# Fitting a helix and a strand to a phosphopantetheinyl transferase

This site poses a mixed chemical problem: its strands offer backbone groups that need hydrogen-bond partners, greasy side chains that favor burial, and charges that are costly to shield from water. The target is a 4'-phosphopantetheinyl transferase family protein from Flavobacteriaceae, and the binder is an 86-residue miniprotein. All structures and binding effects here are computed, and none is measured.

Target: MPLYKTIKPNSYTSIFVWKIEESFDELLENTPLTERSENRLLSMKSELHQRGFLSVRHLLKAAGYNDFDLYYTDNGKPHLKDGNHISITHSFTFSALIISDIEVGIDIEKNREKIKIIQHKFVNFERGFIHEDDD

Starting binder: EKYKELLEEILKQLEEMGIENAEEIVEEYKEEQINIFKTLEKLYEILKEEDDFNERSIRIKIPPDIYIAISINNDGEIYVRVFMKI

In silico complex, binder last:
């Protein structure tokens, strides 16, 4: 897959990044999904959201997992069945996930028109607690 | 030495939160923190061609309840936030 990058901050942590350039049909091809994920995908209002959702499954594959290795708690936070920690984030044009044997998180935020001073003060308050759904 | 000011800021924030072993925490997790600084610089380079991003962050948990969030903005500036979950 030509559009992803891997970064290993240490021996037990990996980060995968996908630049989303593929069509919905290209991303769906050969992408096994649980029934829950299929239903979620069909309920999404925009193709851009659907492409982001599917690109995360390509990142899971690159990491040695698939959609069947995920489960979600009531707050929508994703978990890996093998007990490794995962965090998933996406923007309009990129998806990323981080996997580690320690508790980790990753966020990539789109540029929004905000007061930069206020944003600096509120980064951890708002963004550290923004949940990644199935996308 | 490149990241000395960032590590000192983490120490300052731990001390402002009343963490008594702040110096031990910074020293014990020094390599992890530096590796995250370097990782965010790599992530910045990967994403910089897209200027619709504002910031990228990685957070780690220091048991039992301390979190260090490290961020890089579109200008390539790294900044840090330390917090506790109650």
């Amino acid at each position: 897959m030509p559009l992803y990058k891997t970064i290993k901050p240490n021996s037990y942590t990996s980060i995968f990044v996908w630049k989303i350039e593929e069509s919905f049909d290209e991303l769906l091809e050969n992408t096994p999904l649980t029934e829950r994920s299929e239903n979620r995908l069909l309920s999404m209002k925009s193709e851009l959201h659907q492409r982001g959702f599917l690109s995360v499954r390509h990142l899971l594959k690159a990491a040695g997992y698939n959609d069947f290795d995920l489960y979600y708690t009531d707050n929508g936070k994703p978990h890996l069945k093998d007990g490794n920690h995962i965090s998933i984030t996406h923007s309009f044009t990129f998806s990323a996930l981080i996997i580690s044997d320690i508790e980790v998180g990753i966020d990539i935020e789109k540029n929004r028109e905000k007061i930069k001073i206020i944003q600096h003060k509120f980064v951890n308050f708002e963004r550290g607690f923004i949940h990644e759904d199935d996308d | 030495e490149k990241y000395k000011e960032l590590l000192e800021e983490i120490l300052k924030q731990l001390e402002e939160m009343g963490i008594e072993n702040a110096e031990e925490i910074v020293e014990e997790y020094k390599e992890e923190q530096i590796n995250i600084f370097k990782t965010l610089e790599k992530l910045y380079e990967i994403l910089k061609e897209e200027d619709d991003f504002n910031e990228r962050s990685i957070r780690i948990k220091i048991p039992p309840d301390i979190y260090i969030a490290i961020s890089i903005n579109n200008d390539g500036e790294i900044y840090v936030r330390v917090f506790m979950k109650i």

The binder's first strand pairs with the target's backbone at E103, G105, D107 and E109, while its second helix lies against target K5, I7 and P9. Every mutation is in the binder, and the starting design is the first lead.

## Trial 1

Q: What do K42→E and I58→L do?

A: The design ranks lower, with no reliable pose. Helix residue K42 rests on target I7 in the lead, while strand residue I58 grazes I15, I98, G105 and I106. Either the charge reversal or the altered branching could be responsible.

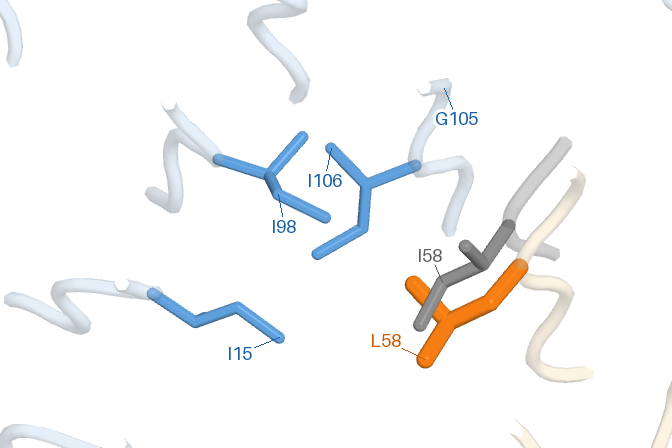
I58→L near target I15, I98, G105 and I106, with the old side chain gray, the new one orange and the target's residues blue. Here and below, any dashes link polar atoms that lie close in one sampled model; the description keeps to bonds found in a majority of the models.

## Trial 2

Q: How do E50→D, N54→G, E55→K and R81→K fare?

A: Their predicted effect is negative, and placement becomes uncertain. In the lead, loop residue E50 touches target F94, N54 and E55 pair with E109's backbone, and R81 meets H120. No single cause can be separated.

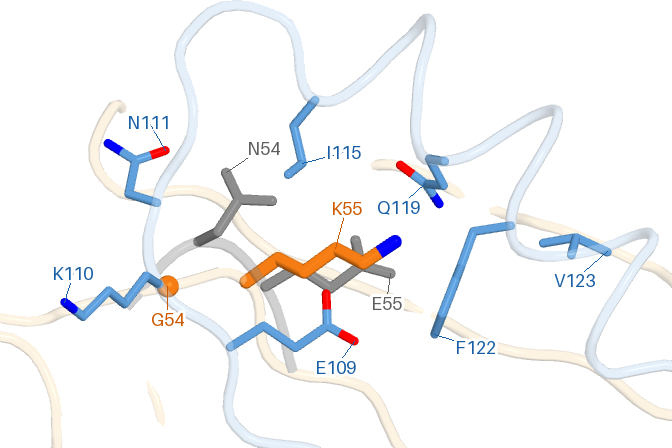
E55→K and N54→G near target E109, K110 and N111.

## Trial 3

Q: What about E50→D with D52→N?

A: Predicted affinity is much lower, with no dependable pose. One mutation shortens the loop residue against target F94. The other neutralizes a residue whose backbone bonds to N111, so the lost charge may matter.

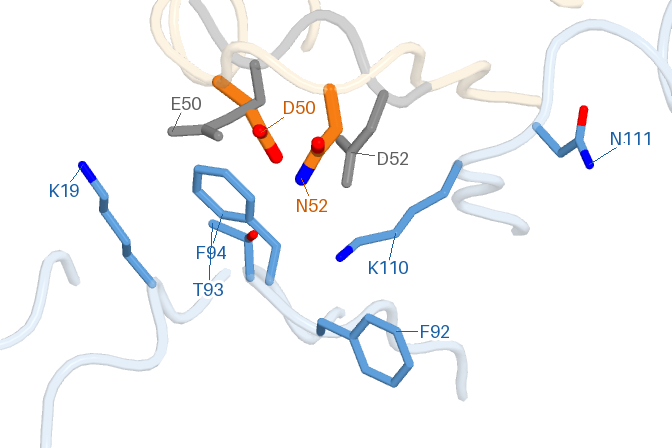
E50→D and D52→N near target K19, F94, K110 and N111.

## Trial 4

Q: What follows from L47→I and V82→S?

A: The pair is predicted to be harmless but no improvement, so the lead stays. Although the pose shifts, isoleucine keeps leucine's hydrophobic contacts with target F94 and I108. Position 82, on the third strand, has no lasting target contact either way.

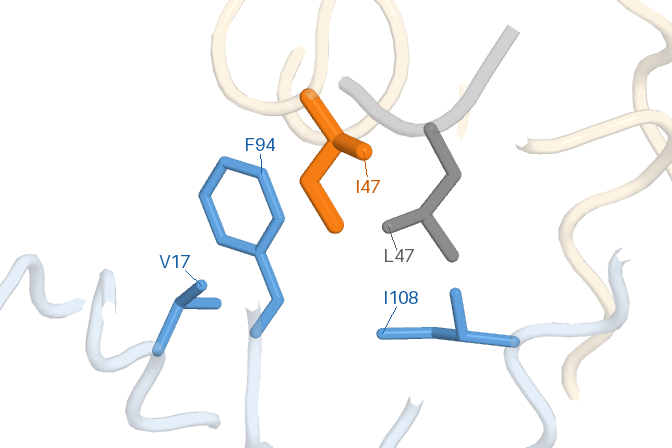
L47→I near target V17, F94 and I108.

## Trial 5

Q: How does L43→Y work with E55→R?

A: It ranks far lower and cannot be placed confidently. Tyrosine may crowd the spot where helix residue L43 meets target I7, but the charge reversal at strand position 55 is also a suspect.

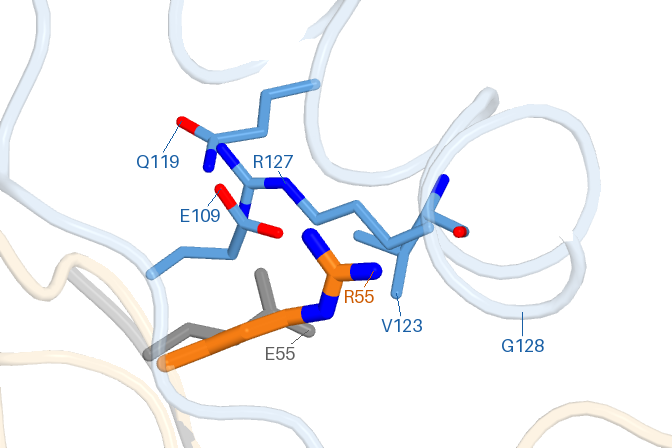
E55→R, laid onto the earlier pose, near target E109, Q119 and R127.

## Trial 6

Q: What happens with S57→K and Y79→Q?

A: The predicted effect is strongly negative, leaving the pose unresolved. S57 pairs with target D107 through its backbone, and a long lysine may fit poorly there. Y79 has no steady target contact, though it could support the binder's fold.

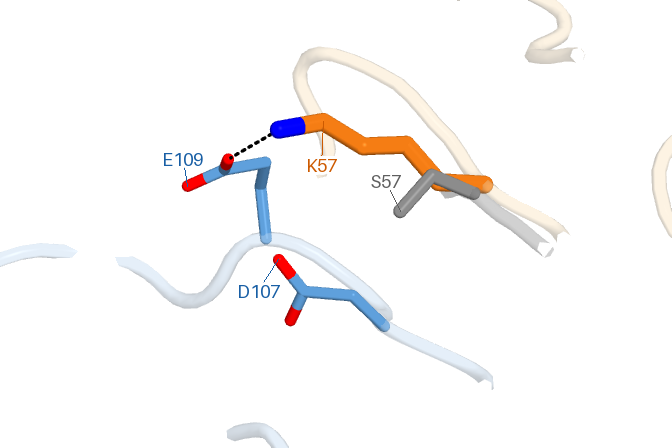
S57→K near target D107 and E109.

## Trial 7

Q: What does F53→N do alone?

A: It is predicted to be harmful, and no clear pose emerges. This loop phenylalanine lies against target S91 and I108. A small polar amide probably cannot replace the ring's hydrophobic packing.

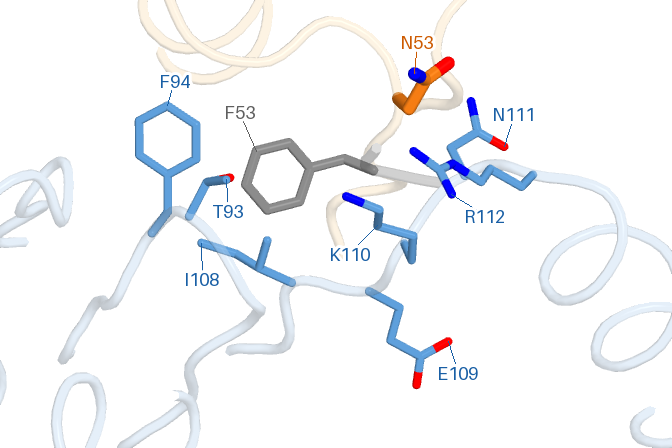
F53→N near target T93, F94 and I108.

## Trial 8

Q: Where do N35→E, K42→V, E49→P and R59→K rank?

A: They rank lower, without a trustworthy pose. In the lead, N35 bonds to target P9's backbone, K42 touches I7, and R59 forms a salt bridge with D107. E49 makes no steady contact, but proline could distort its loop.

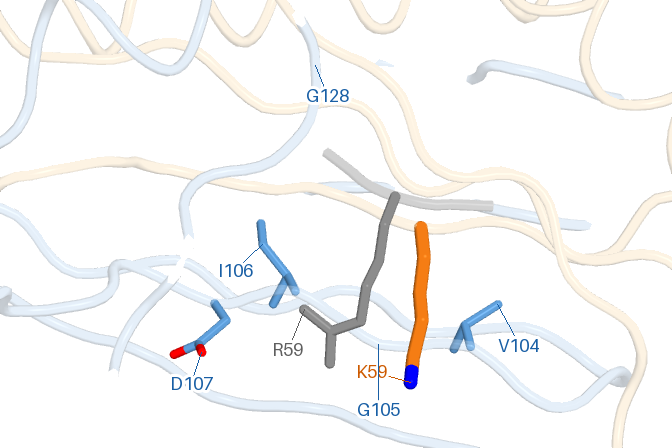
R59→K near target G105, I106 and D107.

## Trial 9

Q: What comes of D52→H, F53→V, K61→R and K85→R?

A: Predicted affinity is lower and the pose is doubtful. The loop loses its charge beside target N111 and its ring against I108, either of which may contribute. K61's salt bridge to E103 is also at stake, while K85 has no steady contact.

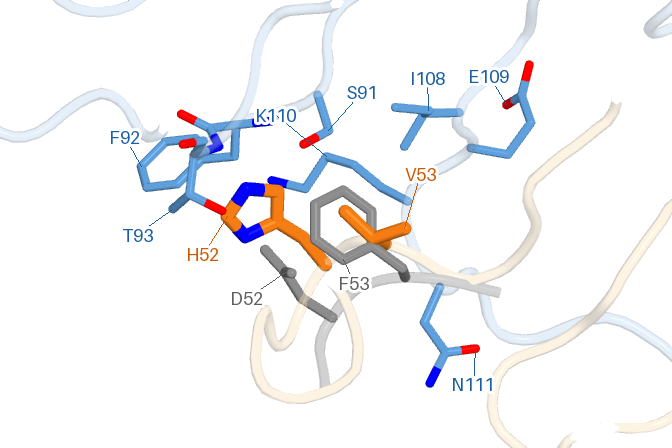
D52→H and F53→V, laid onto the earlier pose, near target S91, I108 and N111.

## Trial 10

Q: What does S57→T change?

A: The predicted effect is negative, with no firm placement. Threonine usually suits strands and could still make the backbone bond to target D107, so that contact doesn't explain the result. The extra methyl may lack room.

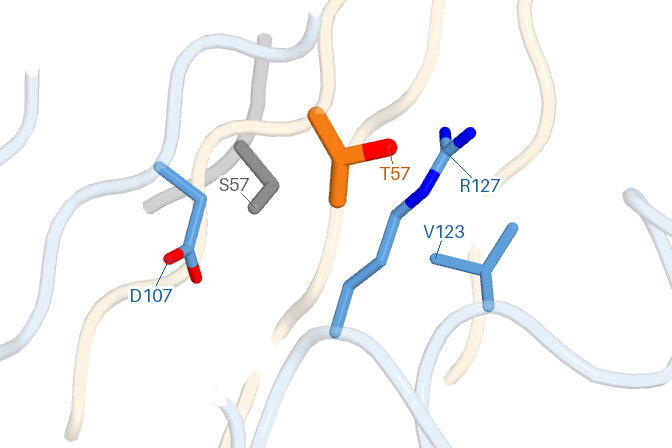
S57→T, laid onto the earlier pose, near target D107, V123 and R127.

## Trial 11

Q: How do E49→L and R59→I perform?

A: The design ranks much lower and has no convincing pose. Isoleucine cannot replace R59's salt bridge to target D107, and it puts a branched hydrocarbon near that charge. The new leucine in the loop could contribute too.

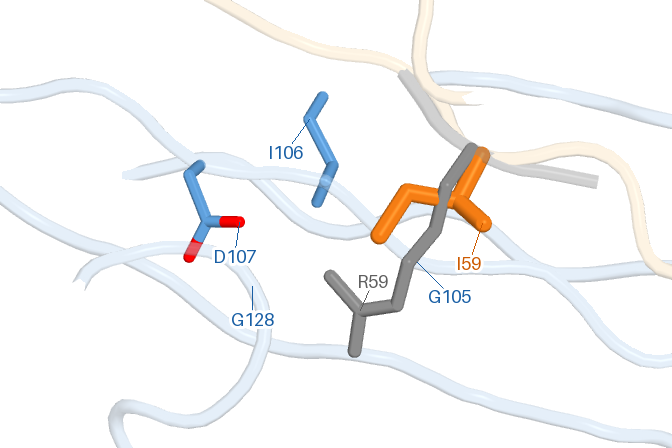
R59→I, laid onto the earlier pose, near target G105, I106 and D107.

## Trial 12

Q: What about I46→A, N54→G, E55→M and R59→S?

A: Together they are predicted to be helpful, and this becomes the current lead. Alanine on the helix keeps contact with target K5 but releases I7. G54 and M55 still pair with E109, and S59 with G105, though the D107 salt bridge is gone.

The pose shifts: binder N35 takes over from E32 in bonding to target Y12, T39 moves from I7 to I15, and L47 reaches Y4. Smaller side chains may let the binder settle differently, but no mutation earns individual credit.

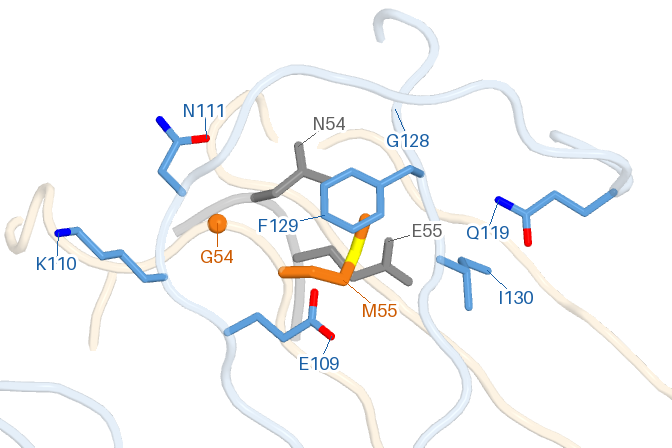
E55→M and N54→G near target E109, K110 and N111.

## Trial 13

Q: What does F83→H do?

A: Predicted affinity is higher, so histidine is carried forward. Neither ring at this third-strand position holds a steady target contact, which suggests an indirect effect. Binder L43 gains target I106 and R81 gains Q119, while T39 leaves I15.

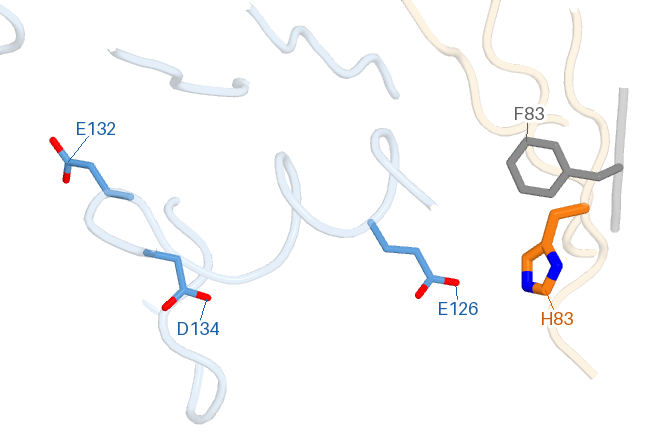
F83→H near target E126, E132 and D134.

## Trial 14

Q: How do N35→E, L47→H, R81→E and K85→R fare?

A: They are predicted to be very harmful, and the pose becomes unreliable. They alter the hydrogen-bond partner of target Y12, put a polar ring where leucine meets Y4, and reverse the charge beside Q119. K85 has no steady contact to lose.

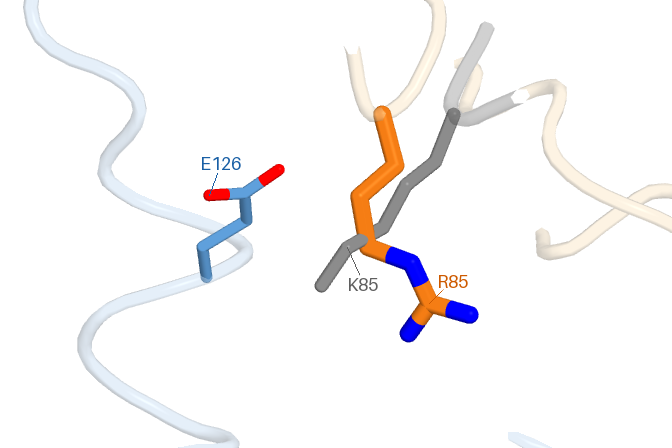
K85→R, laid onto the earlier pose, near target E126.

## Trial 15

Q: What follows from A46→L?

A: It ranks far lower, with no secure placement. In the current lead, alanine touches both target K5 and I7. The helix probably now sits too close to accommodate leucine, although the starting pose accepts isoleucine.

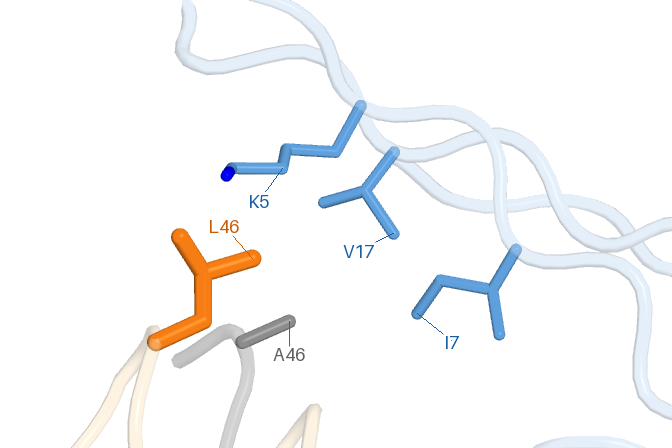
A46→L near target K5, I7 and V17.

## Trial 16

Q: What happens with L43→Y, D51→E, I58→K and Y67→M?

A: Predicted affinity is far lower, and no pose is credible. L43 meets target I7 and I106, and I58 also meets I106, so tyrosine may crowd this greasy patch while lysine buries a charge. D51 and Y67 lack steady target contacts.

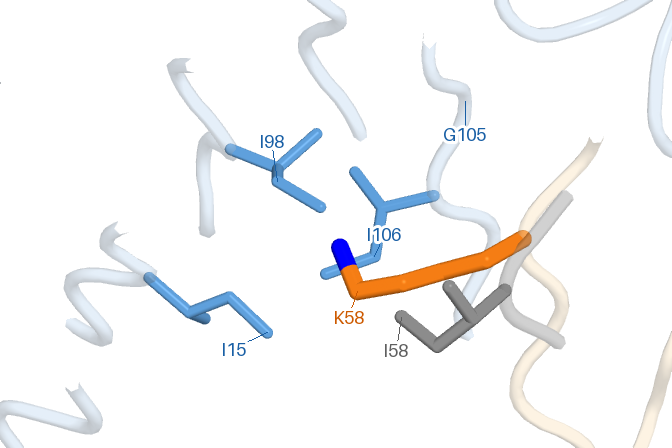
I58→K, laid onto the earlier pose, near target I15, I98 and I106.

## Trial 17

Q: What do N35→Q and E50→D produce?

A: The predicted effect is strongly positive, and both enter the current lead. Glutamine bonds to target N10 in place of Y12. The shorter aspartate keeps the salt bridge to K19 but releases Y4 and F94.

Elsewhere, binder L43 gains target I108, L47 gains V17, and D52 forms a salt bridge with K110. The K42 contact with I7, the K61 salt bridge and the R81 contact with Q119 are lost. E50→D also appears in lower-ranking trials 2 and 3, so its value may depend on its companions.

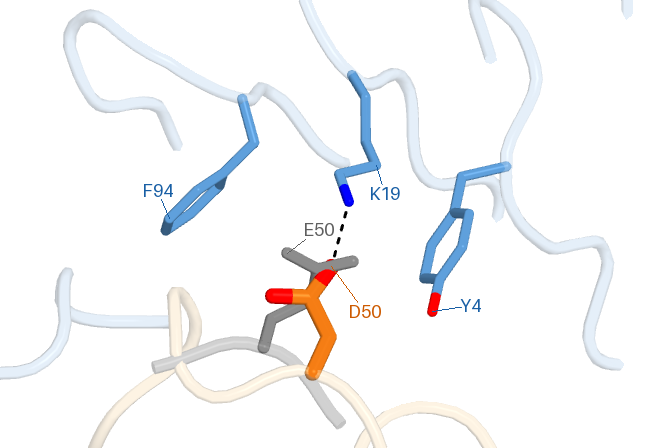
E50→D near target Y4, K19 and F94.

## Trial 18

Q: How do K42→R, A46→G, D51→E and D52→E compare?

A: The predicted effect is neutral, so the lead stays. R42 adds contact with target I7 and a bond to K8's backbone, while G46 only brushes K5 and I7. E52 trades the K110 salt bridge for packing on F94, and both loop residues keep their bonds to N111. Gains and losses may cancel.

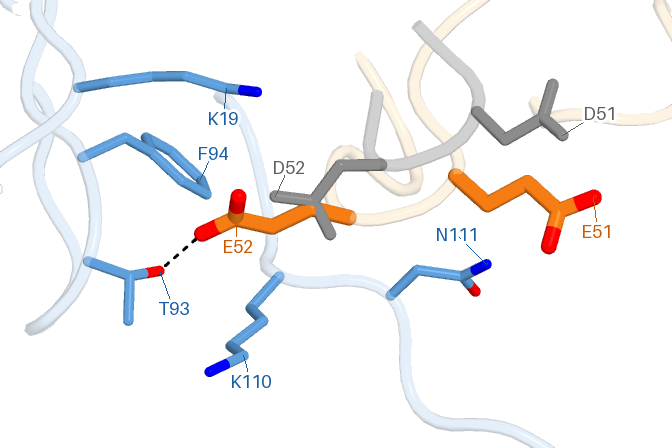
D52→E and D51→E near target T93, F94, K110 and N111.

## What this target wants

The best design is the lead from trial 17, which ranks far higher than the start and has a confidently predicted interface. It carries N35→Q, I46→A, E50→D, N54→G, E55→M, R59→S and F83→H.

Final binder: EKYKELLEEILKQLEEMGIENAEEIVEEYKEEQIQIFKTLEKLYEALKEDDDFGMRSISIKIPPDIYIAISINNDGEIYVRVHMKI

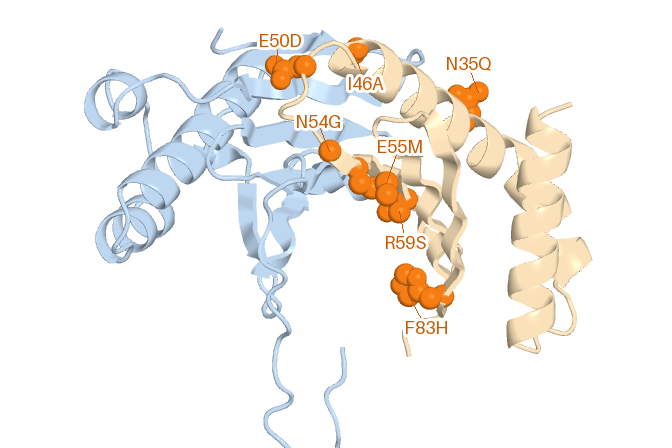
The final complex, with the target pale blue, the binder pale orange and the changed side chains as orange spheres.

The predictions favor a binder strand whose backbone at 54, 55, 57, 59 and 61 pairs with target E109, D107, G105 and E103. Serine suits position 57, and the R59 salt bridge is dispensable in the final arrangement.

They also favor hydrophobic packing beside that strand: binder L43 and I58 on target I106, L47 on Y4 and V17, and the F53 ring among Y4, V17, F94 and I108. Position 46 does best small in this pose. Around these, the top design places binder D50 and D52 against target K19 and K110, and Q35 against N10, while H83 appears to help indirectly.

The clearest mutations to avoid, each predicted to be harmful alone, are F53→N, S57→T and A46→L. Tyrosine at 43, glutamate at 35 and lysine at 58 are also suspect, though they appear only alongside other mutations.